# Nanobody substitutions against a Stenotrophomonas HAD domain-containing protein

The target is a HAD domain-containing protein from Stenotrophomonas.

Target sequence: MLSKLAGLLRAIGLTAPQSNATAPDVEQSPWREPRPGAVVVFVDVDGVLHRAENGSLEFAPVLTRVLLACPHADVVFSTNWRINASPEYLVNLLPPEVQDRVAGVTGVVEGQRFERELECMDYAERHGVLQFVAVDDNATLFLPGCHFLFRADRYDGLNDEAGARLSTWINFL

Starting nanobody, numbered sequentially along the chain: QVQLVESGGGLVQAGGSLRLSCAASGSDETIYITGWYRQAPGKQRELVAAIDNLGKIKYADSVKGRFTLSRDNAKNTVYLQMNSLKPEDTAVYYCNVLSSDEYWGQGTQVTVSS

Here is the predicted structure of the unmutated complex.
Amino acid sequence: MLSKLAGLLRAIGLTAPQSNATAPDVEQSPWREPRPGAVVVFVDVDGVLHRAENGSLEFAPVLTRVLLACPHADVVFSTNWRINASPEYLVNLLPPEVQDRVAGVTGVVEGQRFERELECMDYAERHGVLQFVAVDDNATLFLPGCHFLFRADRYDGLNDEAGARLSTWINFL
Amino acid sequence: QVQLVESGGGLVQAGGSLRLSCAASGSDETIYITGWYRQAPGKQRELVAAIDNLGKIKYADSVKGRFTLSRDNAKNTVYLQMNSLKPEDTAVYYCNVLSSDEYWGQGTQVTVSS
């Protein structure tokens, strides 16, 4: 994992920056570790759980169905919402039957090209996550050809058809 | 849009071999999984073998040791080498590509006579 992050930074002409987010103390973190062997699904909100930035969360039920179809999947929020939203608020984006599937949020890497890819890879390295996908509508935040990006259409979001394809991919992992 | 061209099916005696090919063209989409499914009459479509974009390969238990999936990235083509064929391998074999969309080939018949 470290070699991939370092390689990405060299490809875009940067040294490895420090994250602007403080990693939470394990003992005092409001978050738990992903379950052992889980596939981690990094989830953006805008353009994924609803259309663009409309706030409706109309596709949260689709993510719920993905989690029910993929029992070894855990959610980590990669959304900009993680900066100002409480952990309780983010967990409550999902209904109670899958709230225990939310394992955390990514740290922040500001001012870098491909910053979302870096944030996801940093989380995976710090938490020993071997299998992961990222669901995001903004491909410019990832290196072209990023192998773990599931690109949602910003205006169609994680609709039922996209959710079915995502479930297929997660279950392959 | 991805287009899939399948080839290599046919009739073969039990114990024989066939090689299926699936060539993908027409898009720069990131492909997550490419593979082969099969469907025998009256049965559900089942995964035979698939490869992801990191080279991880999965096989159905019923074909492990007999079938080999390989990929030629330069030609954007996957191959399914089917050895030691049995009558129960008789089915229509479909190439499948999963990206942000999903694409299926038209299918190629494999018939294994006893």

All structures and outcomes here come from computational prediction, and none has been measured.

## 1. T30V

The CDR1 substitution T30V is predicted to bind more tightly than the starting design. The binder's Thr30 only grazes target Gly145 and Cys146, whereas Val30 rests against Gly145. Exchanging a hydroxyl for a methyl group probably suits close contact with this target loop. The mutant becomes the incumbent, the best design so far.

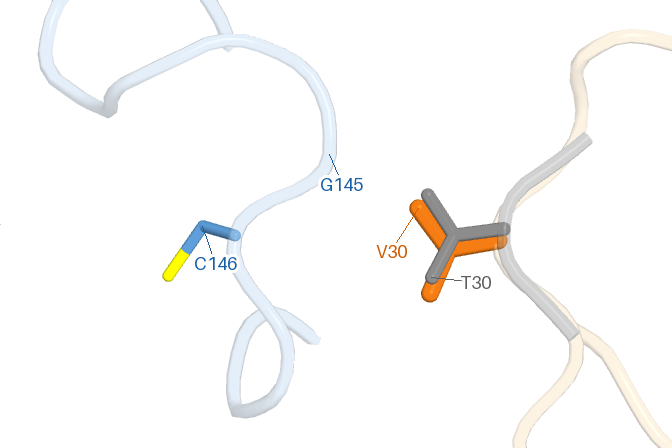
T30V near target Gly145 and Cys146, with the old side chain in gray, the new one in orange and target residues in blue. The close-ups each come from a single predicted structure, whose polar contacts are dashed; only those that persist from model to model count as bonds in the text.

## 2. I33L

With I33L, also in CDR1, predicted binding is essentially unchanged. Ile33 lies against target Trp169 and Phe172, while leucine reaches only Phe172. Elsewhere, binder Asn53 gains packing against target His147. The position seems to tolerate a differently branched hydrocarbon, but the incumbent keeps Ile33.

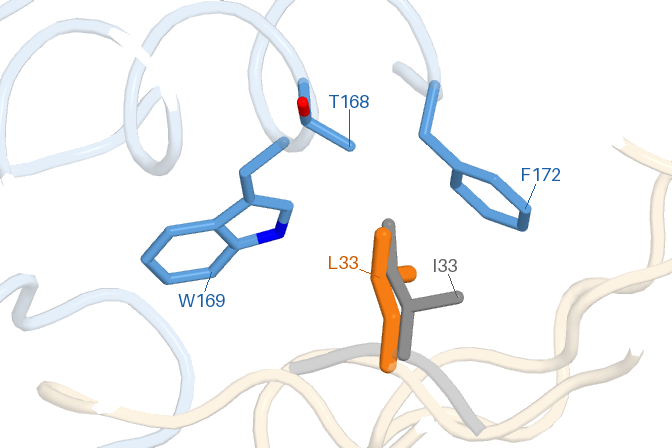
I33L beside target Thr168, Trp169 and Phe172.

## 3. N53D

N53D, in CDR2, scores far below the incumbent. Asn53 hydrogen-bonds to the backbone of target His147, and the mutant cannot be placed on the target with confidence. Aspartate has a similar shape but carries a charge and lacks the amide's hydrogen-bond donor, which may be what this backbone contact needs. Asn53 stays.

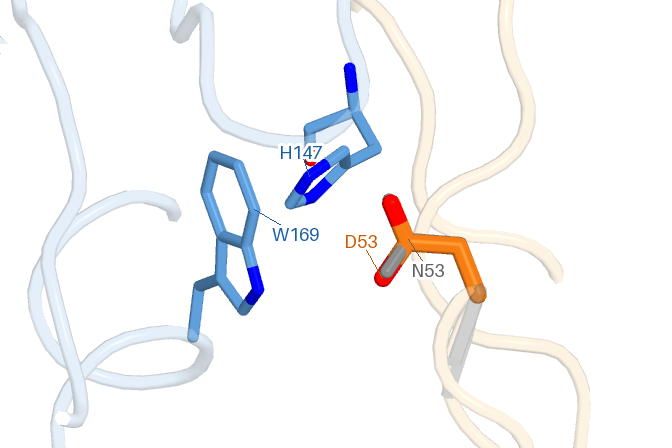
N53D laid onto the earlier design's pose, near target His147 and Trp169.

## 4. A50Y

Predicted binding is sharply reduced by A50Y, and the mutant is dropped. Ala50 in CDR2 sits against target Phe172, and with tyrosine there is no reliable model of the complex. If a methyl group already reaches the target's ring, there is probably little room for a bulky aromatic side chain.

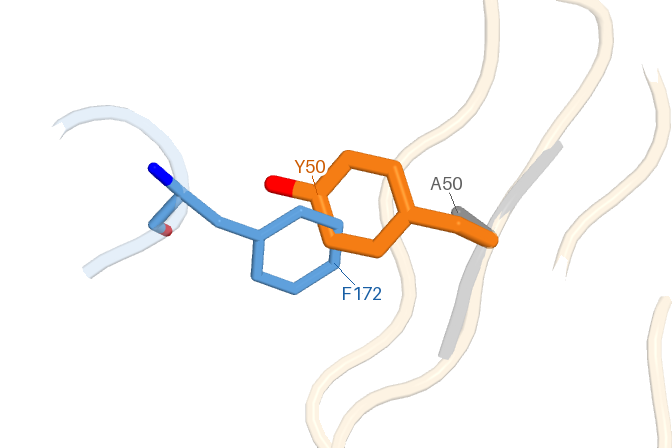
A50Y laid onto the earlier design's pose, beside target Phe172.

## 5. Y32F

The CDR1 substitution Y32F is expected to enhance affinity greatly. Tyr32 hydrogen-bonds to the backbone of target Leu149 and contacts Phe150 and Trp169. Phenylalanine gives up that bond and nestles against all three residues, while binder Leu54 loses its contact with target His147.

A hydroxyl must shed water to enter an interface, and here its hydrogen bond may not repay that cost. A plain ring appears to suit this hydrophobic patch better. Phe32 joins Val30 in the incumbent.

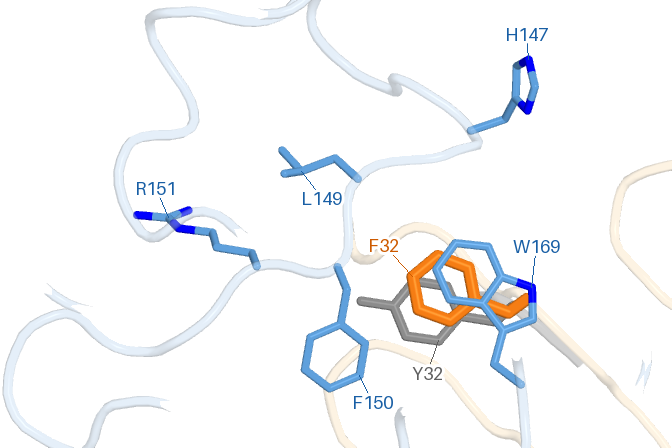
Y32F among target His147, Leu149, Phe150, Arg151 and Trp169.

## 6. S100D

The CDR3 mutant S100D is predicted to bind much more weakly. Ser100 lies against target Arg151 and hydrogen-bonds to its backbone, while the serine's own backbone bonds to target Arg165. With aspartate, the binding pose becomes uncertain. Two nearby arginines might seem to invite an acid, but the site may be too confined for a larger side chain. Ser100 is retained.

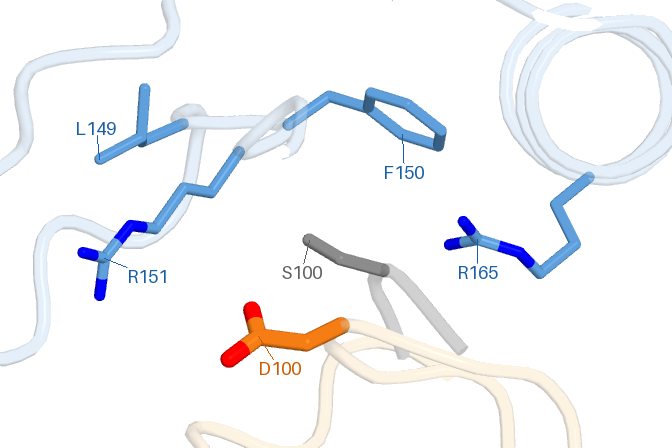
S100D near target Leu149, Phe150, Arg151 and Arg165.

## 7. A50W

A50W scores far below the incumbent. The alanine's contact with target Phe172 gives way to a complex that cannot be modelled confidently. Tryptophan and tyrosine fare alike, which supports the inference that space here is tight. Ala50 remains.

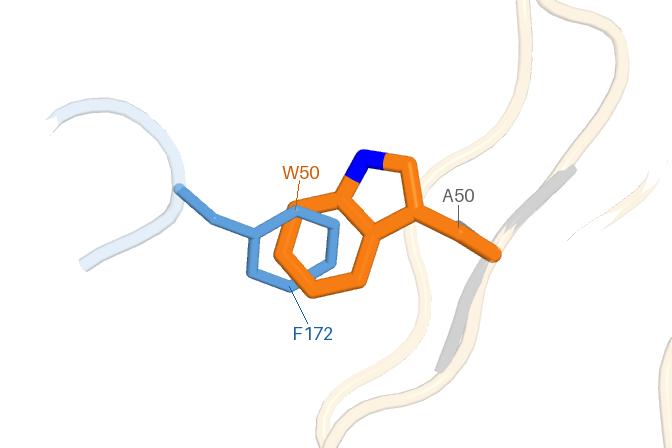
A50W laid onto the earlier design's pose, next to target Phe172.

## 8. D101E

D101E, in CDR3, leaves predicted binding about where it was. Both aspartate and glutamate form a salt bridge with target Arg165. The flexible arginine can presumably accommodate either length, and the incumbent carries on with Asp101.

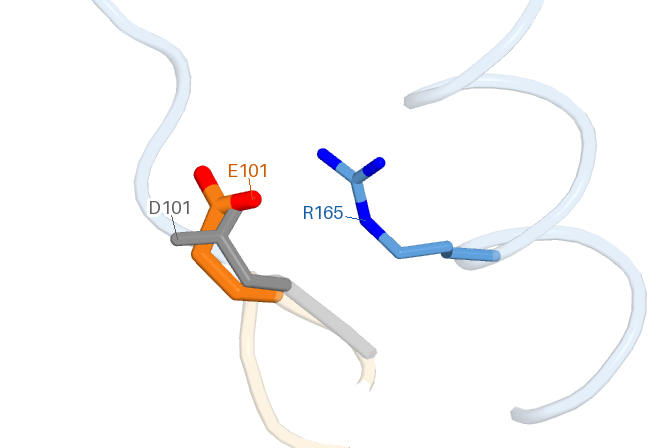
D101E beside target Arg165.

## 9. V30I and S100N

Together, V30I and S100N are expected to reduce affinity substantially. Ile30 touches target Gly145 as valine does, and Asn100 preserves the serine's interactions with target Arg151 and Arg165. The contacts therefore do not explain the decline. Both side chains grow, but neither can be blamed individually, and neither is kept.

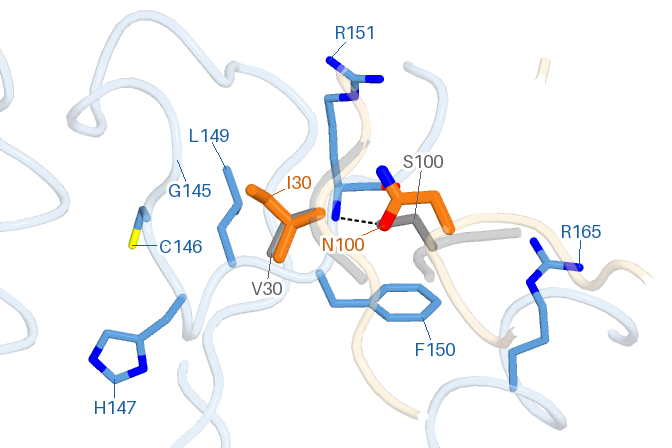
V30I and S100N with target Gly145, Cys146, His147, Phe150, Arg151 and Arg165.

## 10. K58Y

With K58Y in CDR2, predicted binding is greatly reduced. Lys58 leans on target Phe172 and hydrogen-bonds to its backbone, whereas the tyrosine mutant yields no dependable pose. Lysine offers a flexible hydrocarbon chain with a polar tip, a combination that a rigid ring may be unable to imitate here. Lys58 stays.

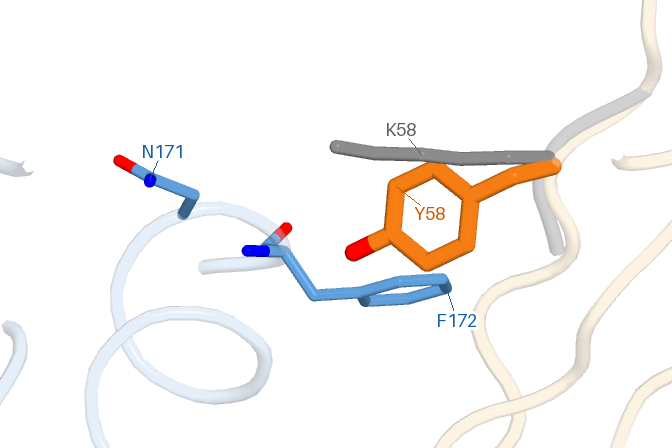
K58Y laid onto the earlier design's pose, near target Asn171 and Phe172.

## 11. S100I

S100I is predicted to bind far more weakly and is set aside. The model can no longer position the binder confidently, whereas Ser100 engages target Arg151 and Arg165. Charged, neutral polar and hydrophobic replacements have now all appeared in poorly scoring mutants. All are larger than serine, suggesting a size limit, although asparagine was tested only alongside another substitution.

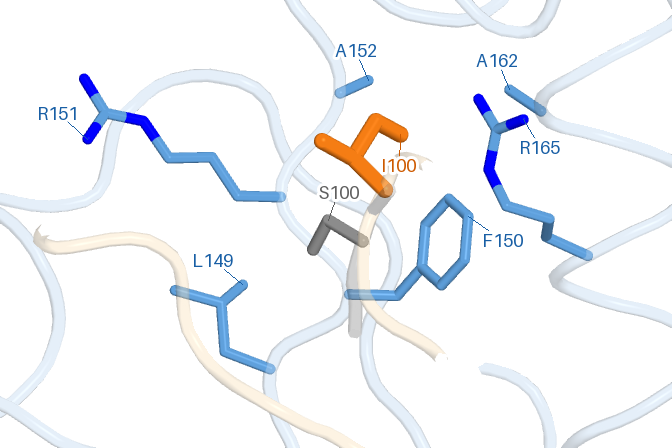
S100I near target Phe150, Arg151, Ala152, Ala162 and Arg165.

## 12. E102W

The CDR3 substitution E102W scores well below the incumbent, a large drop. Glu102 rests against target Arg165, and tryptophan leaves the pose unresolved. The added bulk or the lost negative charge could be responsible, and this mutant cannot separate the two. Glu102 is retained.

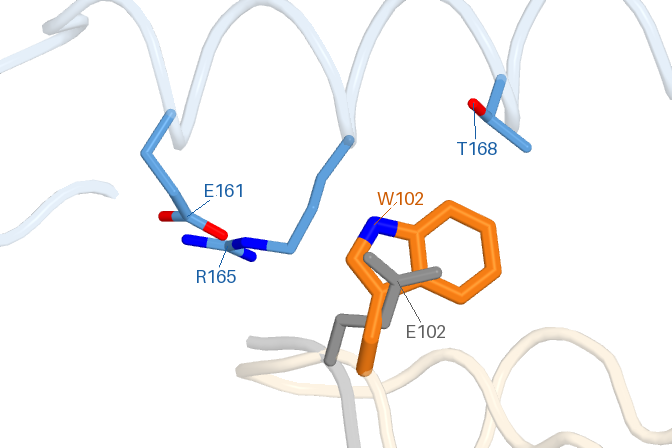
E102W near target Glu161, Arg165 and Thr168.

## 13. S99T and D101N

Predicted binding is improved by the CDR3 pair S99T and D101N. Thr99, like serine, only brushes target Phe150. Asn101 loses the salt bridge and keeps just a marginal contact with target Arg165, while binder Ile33 gains a contact with target Thr168.

The binder may settle slightly differently against the target helix, but neither substitution can be credited alone. The salt bridge appears dispensable in this combination, and both substitutions enter the incumbent.

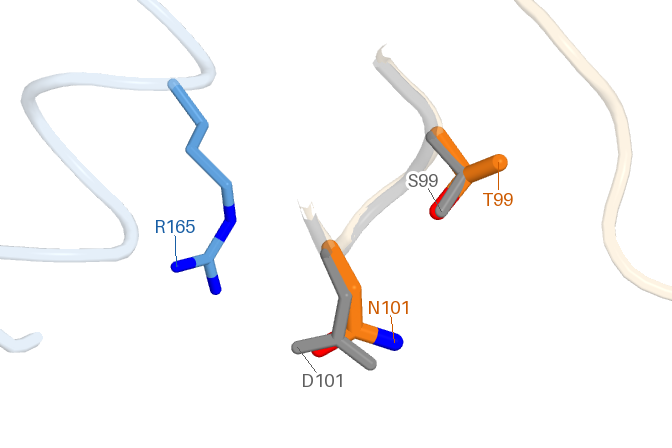
S99T and D101N, shown with target Arg165.

## 14. L98V

L98V, in CDR3, is expected to reduce affinity severely. Leu98 spans Arg165, Thr168 and Trp169 on the target helix, and the valine mutant has no trustworthy pose. Valine is also hydrophobic, but it is shorter and branches nearer the backbone, so it probably cannot fill the same space. Leu98 stays.

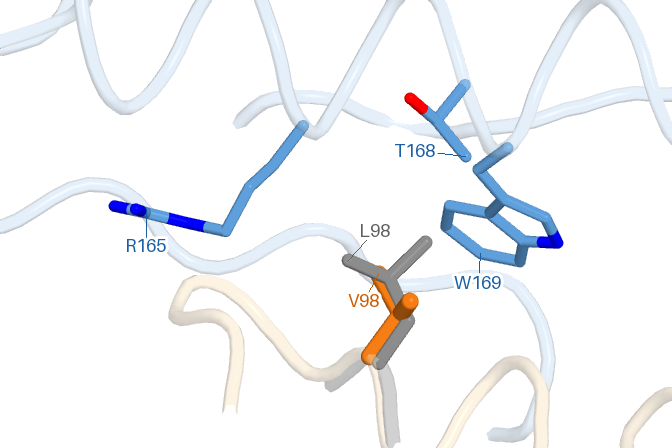
L98V facing target Arg165, Thr168 and Trp169.

## 15. D52N

The CDR2 mutant D52N is predicted to bind more tightly. Asp52 simply lies against target Phe172, while Asn52 keeps that contact and adds a hydrogen bond to its backbone. Meanwhile, binder Lys56 loses its bond to the same backbone, and binder Glu102 loses its packing against target Arg165.

A neutral amide that can donate a hydrogen bond plausibly suits the aromatic ring and its backbone better than a carboxylate does. The mutant becomes the incumbent.

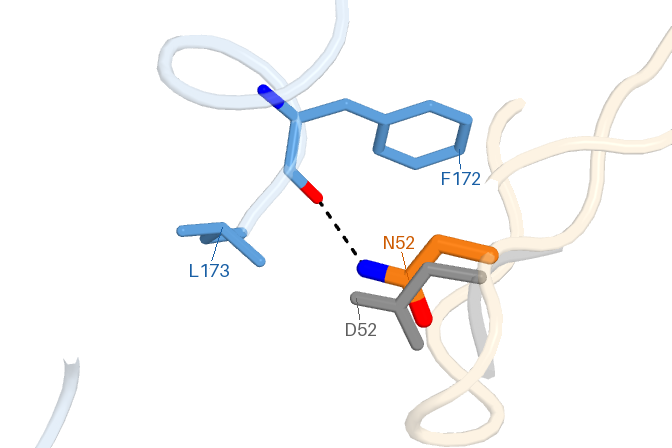
D52N beside target Phe172 and Leu173.

## 16. N101R

N101R makes no appreciable difference to predicted binding. Asn101 is only just in contact with target Arg165, whereas arginine forms a salt bridge with target Asp153. The ion pair may merely offset the cost of dehydrating the charges and restraining a long side chain. The incumbent keeps Asn101.

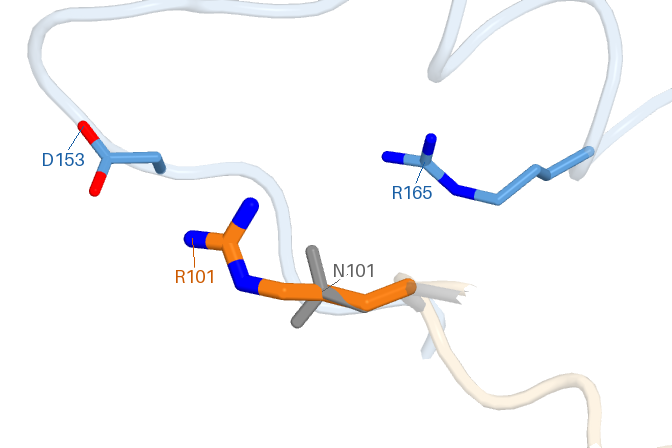
N101R with target Asp153 and Arg165.

## 17. I33N

I33N scores far below the incumbent and is not kept. Ile33 contacts target Thr168, Trp169 and Phe172, but asparagine retains only Phe172. Leucine also touched only Phe172 in an earlier design without a penalty, so the likelier problem is placing a polar amide against a hydrophobic surface.

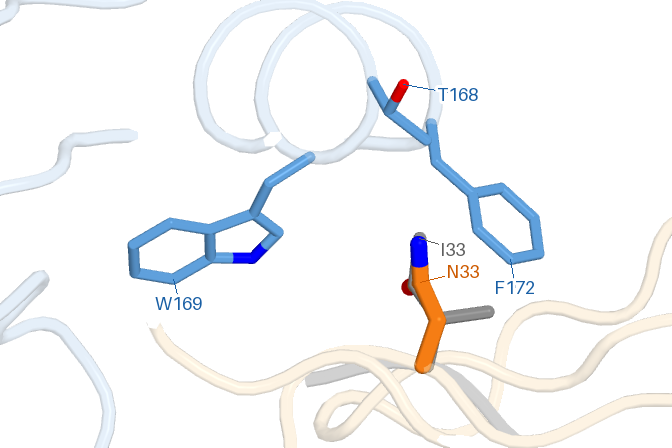
I33N beside target Thr168, Trp169 and Phe172.

## What the target wants from a binder

The best design carries T30V, Y32F, D52N, S99T and D101N. It is predicted to bind much more tightly than the starting nanobody, and its interface is modelled with confidence.

Final sequence: QVQLVESGGGLVQAGGSLRLSCAASGSDEVIFITGWYRQAPGKQRELVAAINNLGKIKYADSVKGRFTLSRDNAKNTVYLQMNSLKPEDTAVYYCNVLTSNEYWGQGTQVTVSS

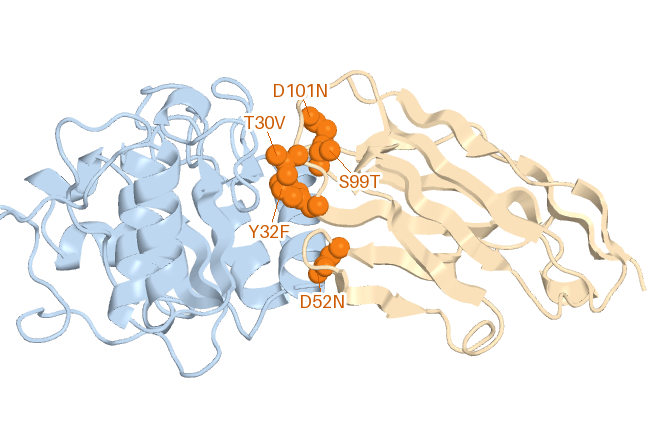
The whole final complex, with the target in pale blue, the binder in pale orange and side chains that differ from the start as orange spheres.

The predictions favor a hydrophobic center. Binder Phe32 meets target Phe150 and Trp169, while Ile33 and Leu98 cover the target helix around Thr168 and Trp169. Position 32 prefers a ring without a hydroxyl, position 33 accepts isoleucine or leucine, and position 98 appears to need leucine's reach. Valine at position 30 adds a nonpolar contact with target Gly145.

Around this center, the models favor hydrogen bonds to the target's backbone: binder Asn52 to Phe172, Asn53 to His147, Lys56 to Leu173 and Ser100 to Arg151. Binder Ala50 and Lys58 help enclose target Phe172. Positions 50 and 100 seem best kept small, and positions 52 and 53 do better with amides than acids.

The predictions argue against large aromatics at binder positions 50, 58 and 102, a polar amide at 33 and shortening Leu98. Position 101 is comparatively permissive, and a salt bridge there brings no clear predicted advantage.